Researcher: How does an antibody grip a surface where aromatic and aliphatic side chains sit among charges and amides? It has to cover the greasy parts without leaving the polar ones short of partners. My target is a post-transcriptional regulator from Bacillales, possibly just one domain of it.

The target sequence is: MDMEGMSTAQLDENIQMMCNSKAEEFRLIGYENVTGKDIWNCVGSRYDKEGEPSLHKLVNDILSLKVTAFMNFMTISAYKGSTFD

My starting antibody Fv is: VH: QVQLVQSGAEVKKPGSSVKVSCKASGGSFSDYPINWVRQAPGQGLEWMGGILAGHDKINYAQKFQGRVTITADKSTSTAYMELSSLRSEDTAVYYCARSLHKKFFPYGGMGVWGQGTTVTVSS VL: QSVLTQPPSASGTPGQRVTISCSGSSSNFEFLDINWYQQLPGTAPKLLIYDDNKRPSGVPDRFSGSKSGTSASLAISGLQSEDEADYYCAADSVIRPYIVFGGGIKLTVL

Folding the sequences together gives this model.
């Protein structure tokens, strides 16, 4: 089904589910305290500089997020106390 | 130091419109979300909508969809909120507020607030 | 359609620690960013806490925020008379920009 046909509420729920699933993937490989919100914070931070993503880019960015990129984001965020200037 | 300065108080008749301005000075404008929040006398805070001018991204609270128009002029670093078809229950103080951080997906962490604009809708 | 519930009032005495609560009814509460605002009479709100537990520059460390389950809390240690104000929690959706405020809580310092 094309994601462009979804209501705004359905889109939010699907994005939350994908983020939660990615967080579970990272928990299964040993990153015990990862949440879906952490995943979204990591992925969404890209768009602060890149601008609004297409729906396909958003979905792909979540599904393809590598644990090494995620951990680098978490390390930088902890060091700065904020992920953005 | 960033400041938000709003236009002055207004008295309006029911059925008319009001347009409130919010000028940013001493800091960046277009890369920070600007939100509009109102507060009726003795009541709580109510979000109306927001704009990220650098990306031409505008979002409205569902309650105000169709009555509120939020715009911005990047060249003057000024945001505007226009509310149409005014009723007595629209009597409130209207605030603009800038997010603390640059965000494409605006957060409600509104770190800088205008002084407020009192709009009175008299019957 | 998030709804944030706050008790209408709270009180404390100077030097005490008080905790002000904010409850959500949505199963996605953990996905929301919770912000806290202080509003002194006749003034614009002031941001005290953003992103659940972070303080902006200039806010004393006696103000702290936390979030667990469907509840968020603002704690004020070393209560002072100037802390008498209205306090609002606000939820911000990180996926889609919209903001919901709680009803506010009047803190009285006795």

Modeller: The structures and binding effects here all come from computation rather than measurement. Numbering is sequential along each chain, not by an antibody scheme. Binder residues carry VH or VL; the others are the target's.

At the start, VL Phe31 and VL Ile95 lie against the target's helices, VL Arg96 pairs with Asp12, and VL Asp33 and VL Asp52 pair with Lys37. VL Val94 and VH Phe105 meet Trp40, while VH Phe104 covers Tyr47, Gly51 and Glu52.

Researcher: VH Lys102, in CDR-H3, only grazes Asp48. Does VH K102P weaken the interaction?

Modeller: No, the predicted interaction is essentially unaffected. Proline makes no lasting contact, and the lysine probably contributes little. The starting sequence remains our working design, the one each new mutation is made on and compared with.

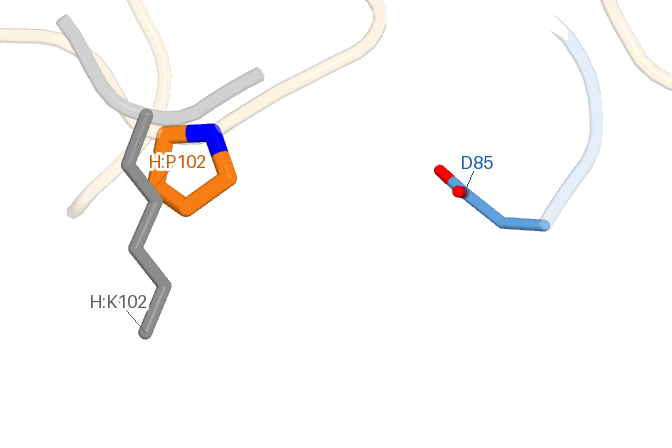
VH K102P with target Asp85, showing the old side chain in gray, the new one in orange and the target in blue. Only one of the repeated predictions is pictured each time, with dashes for its possible hydrogen bonds; the text counts only contacts that most of the models share.

Researcher: VH Phe105 rests on Trp40, and VL Glu30, in CDR-L1, brushes Lys37. Would ordering VH F105I with VL E30D give me a better binder?

Modeller: Yes, a better binder is predicted, and both mutations enter the working design. VH Ile105 leaves Trp40 and just reaches Asp48, while VL Asp30 still brushes Lys37. These contacts don't explain the gain, and neither mutation can be credited alone.

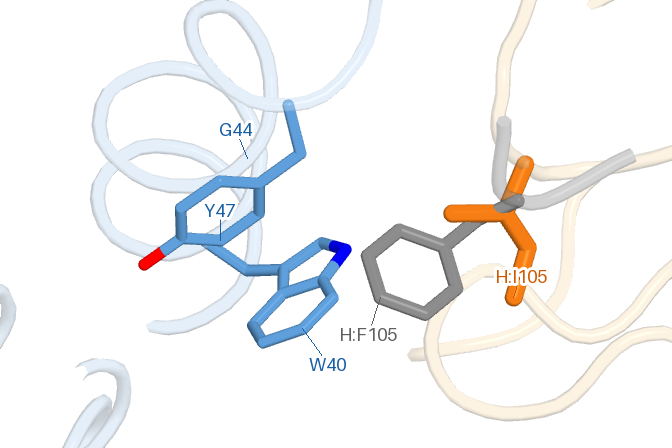
VH F105I with target Trp40, Gly44 and Tyr47.

Researcher: VL Asn28, in CDR-L1, lightly touches Gln16. Would the VL N28T variant be a stronger or a weaker candidate?

Modeller: Neither; it is modelled as equivalent and isn't kept. Threonine settles against Gln16, but VL Ile95 loses its contact with Asp12, so the changes may offset each other.

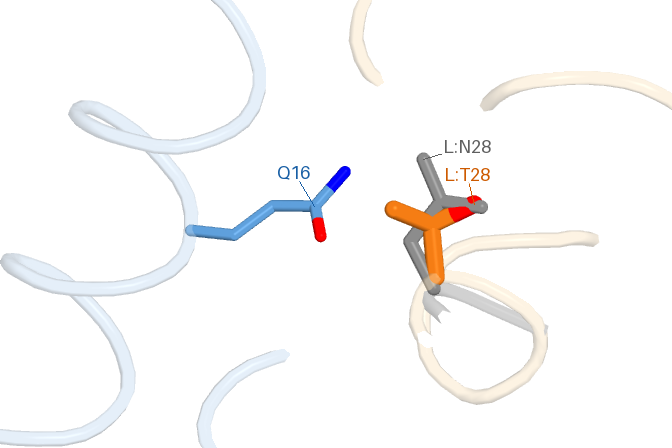
VL N28T with target Gln16.

Researcher: VH Lys57, in CDR-H2, forms a salt bridge with Glu52, and VH Lys103 grazes Asp48. Would VH K57A with VH K103Q be affinity-maturing?

Modeller: No, predicted affinity erodes severely, so both lysines stay. No reliable bound structure emerges. Removing two positive charges near acidic target residues is a plausible cause, though their shares can't be separated.

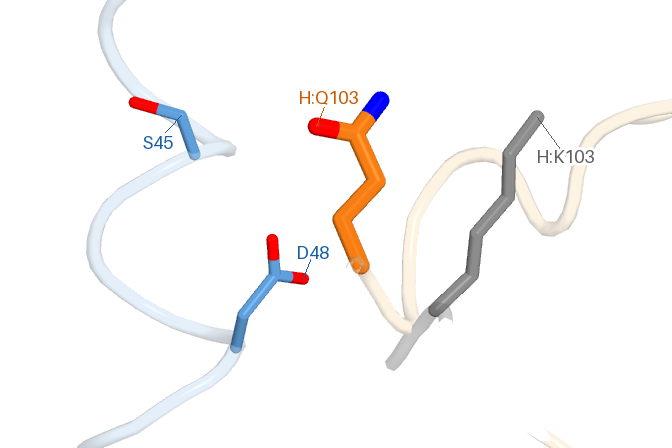
VH K103Q with target Ser45 and Asp48.

Researcher: VL Phe31 lies against Gln16, Cys19, Asn20, Gly36 and Lys37. VL Arg96, in CDR-L3, touches Thr8 and pairs with Asp12. Does VL F31L with VL R96K weaken the interaction?

Modeller: Yes, it greatly weakens the computed interaction, and the pair is dropped. The binder can no longer be placed with confidence. Leucine lacks the broad ring, and lysine keeps the charge without arginine's spread of hydrogen-bond donors; either loss could be responsible.

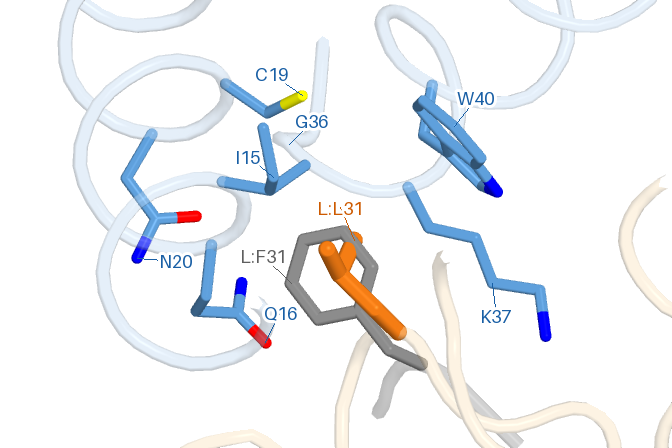
VL F31L with target Ile15, Gln16, Cys19, Asn20, Gly36, Lys37 and Trp40.

Researcher: VH Phe104 covers Tyr47, Gly51 and Glu52, with a backbone hydrogen bond to Asp48. Would ordering VH F104N give me a better binder?

Modeller: No, an equivalent one is expected, so phenylalanine stays. Asparagine sits against Asp48 and hydrogen-bonds to it. Elsewhere, VH His55 leaves Gly51, VH Lys57 loses its salt bridge and VL Ile95 leaves Asp12. The new polar contact may compensate, but it hardly explains why so many losses are tolerated.

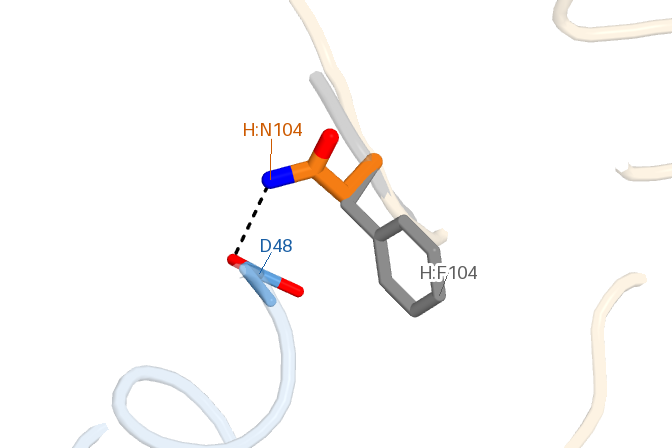
VH F104N with target Asp48, the old binder superimposed on the new pose.

Researcher: VH Arg98, at the base of CDR-H3, has no persistent target contact. Would VH R98K make a stronger or a weaker candidate?

Modeller: Neither, by prediction, and it isn't adopted. Lysine also makes no stable contact, and keeping the charge probably leaves little changed.

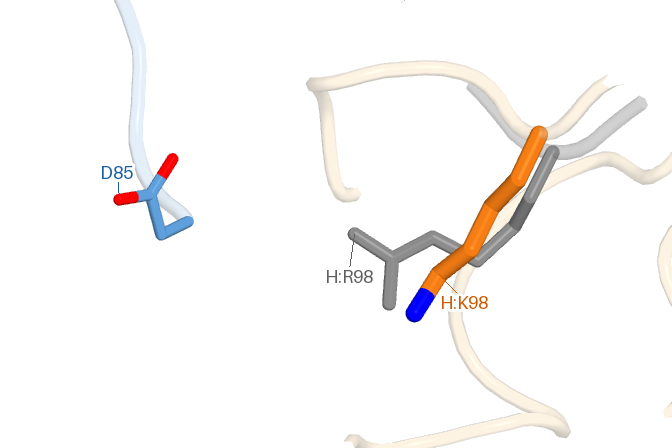
VH R98K with target Asp85.

Researcher: VL Asp30 brushes Lys37, and VL Ile95, in CDR-L3, nestles among Asp12, Ile15, Gln16 and Trp40. Would VL D30E with VL I95L count as affinity-maturing?

Modeller: No, computed affinity stays flat, and the working design stands. VL Glu30 hydrogen-bonds to the backbone of Gly36, while VL Leu95 keeps isoleucine's partners except Ile15. VH His55 also leaves Gly51. The added bond may balance the lost packing.

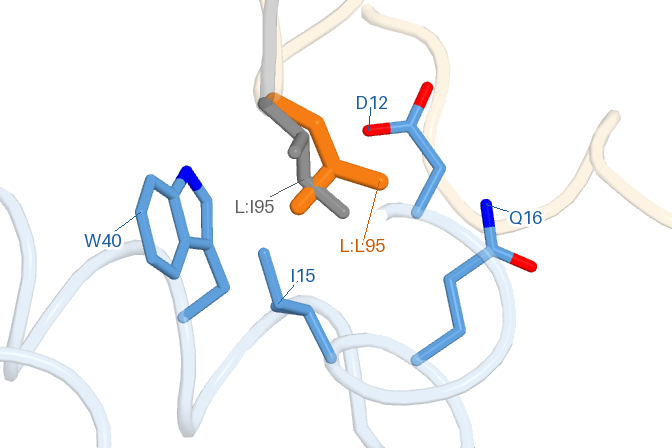
VL I95L with target Asp12, Ile15, Gln16 and Trp40.

Researcher: VH Lys102 grazes Asp48, and the framework residue VL Tyr50 has no regular target partner. Does VH K102L with VL Y50V weaken the interaction?

Modeller: No, the modelled interaction is much the same, and neither is kept. VH Leu102 still grazes Asp48. VL Val50 and VL Lys54 now meet Phe84, while VH His55 leaves Gly51. Phe84 is near the target's C-terminus, where possible mobility could make contacts worth little.

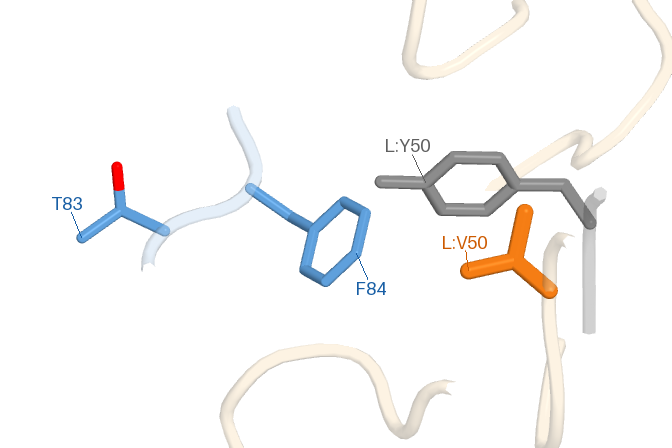
VL Y50V with target Thr83 and Phe84.

Researcher: VH Ile105 just reaches Asp48, and VL Leu32, in CDR-L1, skims Lys37. Would ordering VH I105L with VL L32R improve on what I have?

Modeller: No, the prediction is an equivalent binder, so we leave both out. VH Leu105 lightly touches Trp40 and Asp48, and VL Arg32 makes a backbone hydrogen bond to Lys37. VH His55 bonds to the Asp48 backbone, VH Lys57 leans on Glu52, and VH Lys103 on Asp48. More contacts need not help, perhaps because burying polar groups costs them their water.

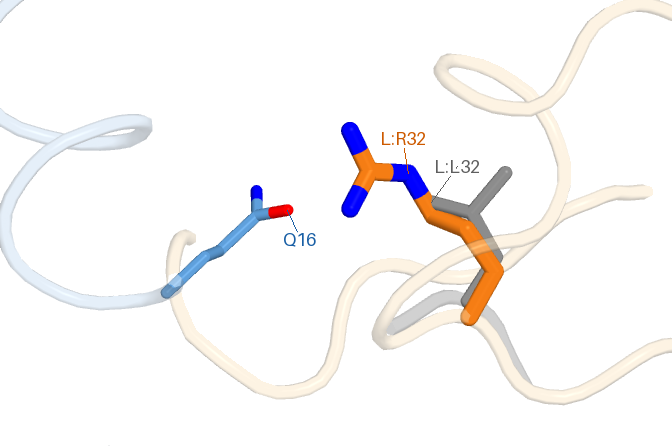
VL L32R with target Gln16.

Researcher: With VL Leu32 still skimming Lys37, would the VL L32Y variant be stronger or weaker?

Modeller: Stronger, the prediction suggests, and it joins the working design. Tyrosine also only skims Lys37, so the contacts offer no explanation. The ring might steady CDR-L1, but that is conjecture.

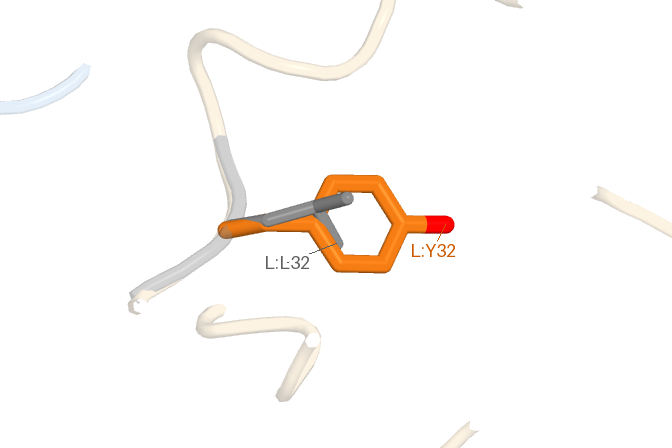
VL L32Y, with no target residue near enough to be drawn.

Researcher: VL Ser93, in CDR-L3, makes no lasting target contact. Would VL S93L be an affinity-maturing change?

Modeller: Yes, it matures predicted affinity and is carried forward. Leucine lightly touches Asp12 and Gln16, while VH His55 leaves Gly51. The larger nonpolar side chain may fill space at the interface edge or support its own loop.

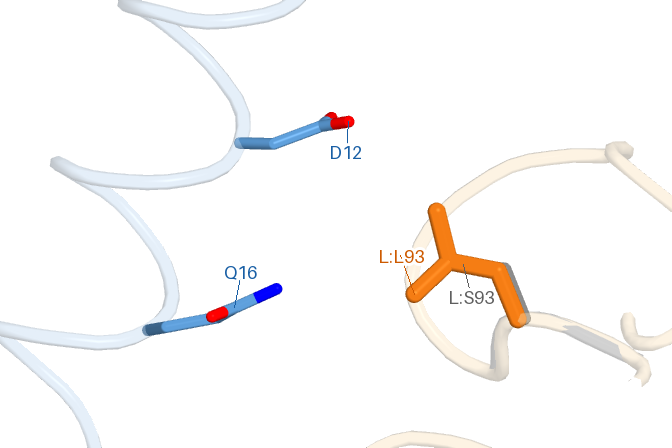
VL S93L with target Asp12 and Gln16.

Researcher: VL Asp33 forms a salt bridge with Lys37, and VL Ile95 contacts Asp12, Ile15, Gln16 and Trp40. Does VL D33F with VL I95P weaken the interaction?

Modeller: Yes, the modelled interaction is far weaker, and both are discarded. VL Phe33 lies against Lys37 and Trp40 without pairing the charge, and VL Pro95 misses Gln16. The backbone hydrogen bond of VL Val94 switches from Trp40 to Gln16. VH Ile105 gains packing on Trp40, and VL Tyr32 a backbone bond to Lys37. The lost salt bridge, a loop reshaped by proline, or both may outweigh those gains.

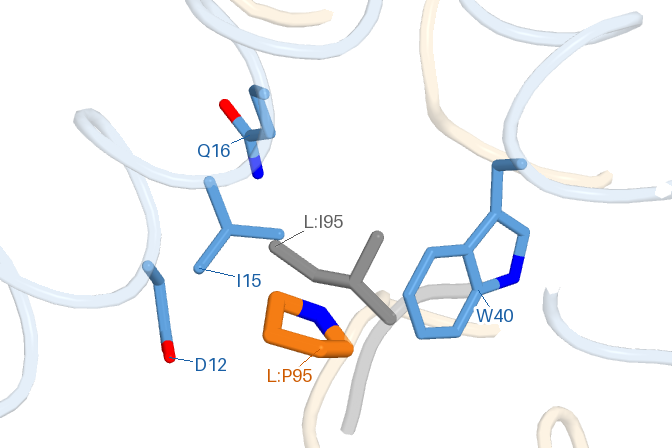
VL I95P with target Asp12, Ile15, Gln16 and Trp40.

Researcher: VL Phe31 spans Gln16, Cys19 and Asn20 on one side and Gly36 and Lys37 on the other. Would ordering VL F31M give me a better binder?

Modeller: No, a worse one is predicted, so the ring stays. Methionine holds only Gln16 and Lys37. VL Asn28 and VL Ile95 lose packing on Gln16, although VL Asp30 and VL Tyr32 gain hydrogen bonds. A flexible chain probably fills this space less well than a flat ring.

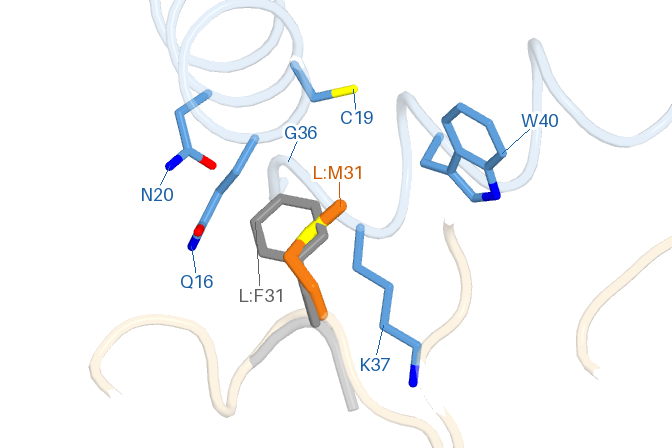
VL F31M with target Gln16, Cys19, Asn20, Gly36, Lys37 and Trp40.

Researcher: VL Asp30 still brushes Lys37, and VL Ile95 still meets Asp12, Ile15, Gln16 and Trp40. On the present working design, would VL D30E with VL I95L be stronger or weaker?

Modeller: Far weaker, by prediction, and it is set aside. VL Glu30 only grazes Thr35 and Lys37, with no bond to Gly36, and VL Leu95 loses both Ile15 and Gln16. The same pair is neutral without VL Tyr32 and VL Leu93, so those neighbours may leave the loops less room to adjust.

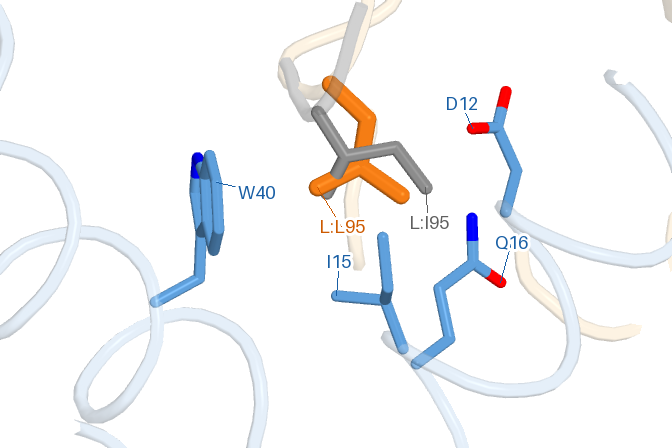
VL I95L with target Asp12, Ile15, Gln16 and Trp40.

Researcher: VL Asp33 pairs its charge with Lys37. Would VL D33N mature affinity?

Modeller: No, expected affinity stays flat, and aspartate remains. Asparagine hydrogen-bonds to Lys37, and VH Phe104 gains contact with Gly51. A neutral polar partner seems sufficient here, perhaps because VL Asp52 offers a negative charge nearby.

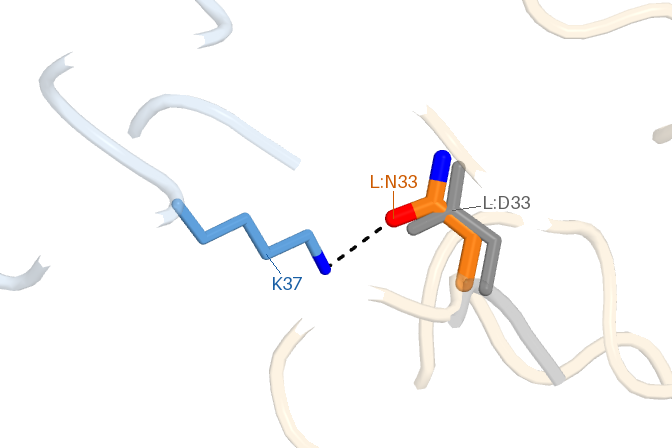
VL D33N with target Lys37.

Researcher: VH Ile105 lightly touches Trp40 and Asp48, while VL Asn28 now rests on Gln16 and hydrogen-bonds to it. Does VH I105F with VL N28Y weaken the interaction?

Modeller: No, the predicted interaction tightens, and both enter the working design. The restored VH Phe105 sits against Trp40, and VL Tyr28 trades the hydrogen bond for packing across Glu13, Gln16 and Met17. Broader aromatic coverage probably helps, though either mutation could supply the gain.

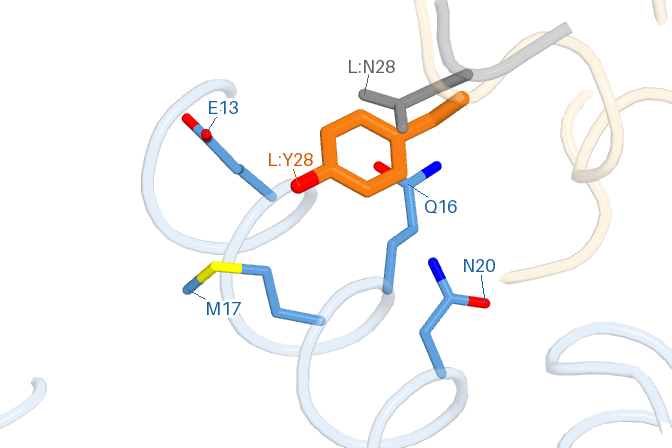
VL N28Y with target Glu13, Gln16, Met17 and Asn20.

Researcher: VH Gly54, in CDR-H2, has no stable target contact. VH Phe104 covers Gly51 and Glu52 and keeps its backbone bond to Asp48. Would ordering VH G54I with VH F104I give me a better binder?

Modeller: No, it is computed to be equivalent and isn't kept. VH Ile54 finds no lasting partner. VH Ile104 retains the ring's contacts and adds Tyr47, suggesting that this position doesn't need an aromatic.

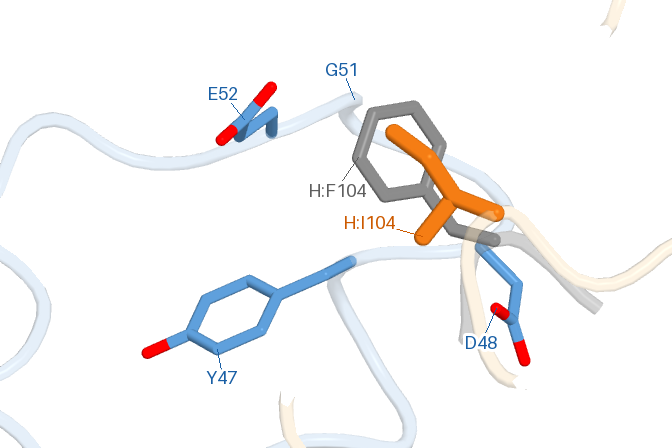
VH F104I with target Tyr47, Asp48, Gly51 and Glu52.

Researcher: Which design is best overall?

Modeller: The working design with VL N28Y, VL E30D, VL L32Y and VL S93L, its VH back at the starting sequence. It is predicted to bind far better than the start, with a confidently modelled interface.

Its sequence is: VH: QVQLVQSGAEVKKPGSSVKVSCKASGGSFSDYPINWVRQAPGQGLEWMGGILAGHDKINYAQKFQGRVTITADKSTSTAYMELSSLRSEDTAVYYCARSLHKKFFPYGGMGVWGQGTTVTVSS VL: QSVLTQPPSASGTPGQRVTISCSGSSSYFDFYDINWYQQLPGTAPKLLIYDDNKRPSGVPDRFSGSKSGTSASLAISGLQSEDEADYYCAADLVIRPYIVFGGGIKLTVL

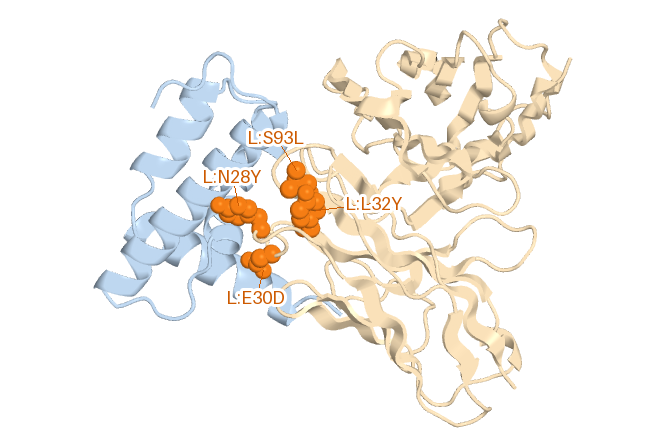
The whole final complex, with the target in pale blue, the binder in pale orange and side chains that differ from the start as orange spheres.

Researcher: So what does this target want from a binder?

Modeller: The predictions favor close packing on its helices: phenylalanine at VL 31, reaching from Gln16 to Lys37, and isoleucine at VL 95, against Ile15 and Trp40. They favor tyrosine at VL 32 and leucine at VL 93 despite slight contacts, and, as a pair, VL Tyr28 over Glu13, Gln16 and Met17 with VH Phe105 on Trp40.

Around that packing, the favored design keeps the VL Val94 backbone bond to Trp40 and gives the charges partners: VL Arg96 for Asp12, VH Lys57 for Glu52, and VL Asp33 and VL Asp52 for Lys37. Asparagine also serves at VL 33, and VH 102 and VH 104 accept varied side chains.

The predictions argue against replacing the VL Phe31 ring, removing VH Lys57 and VH Lys103 together, or combining phenylalanine at VL 33 with proline at VL 95. Even a conservative pair like VL D30E with VL I95L is best avoided once VL Tyr32 and VL Leu93 are in place.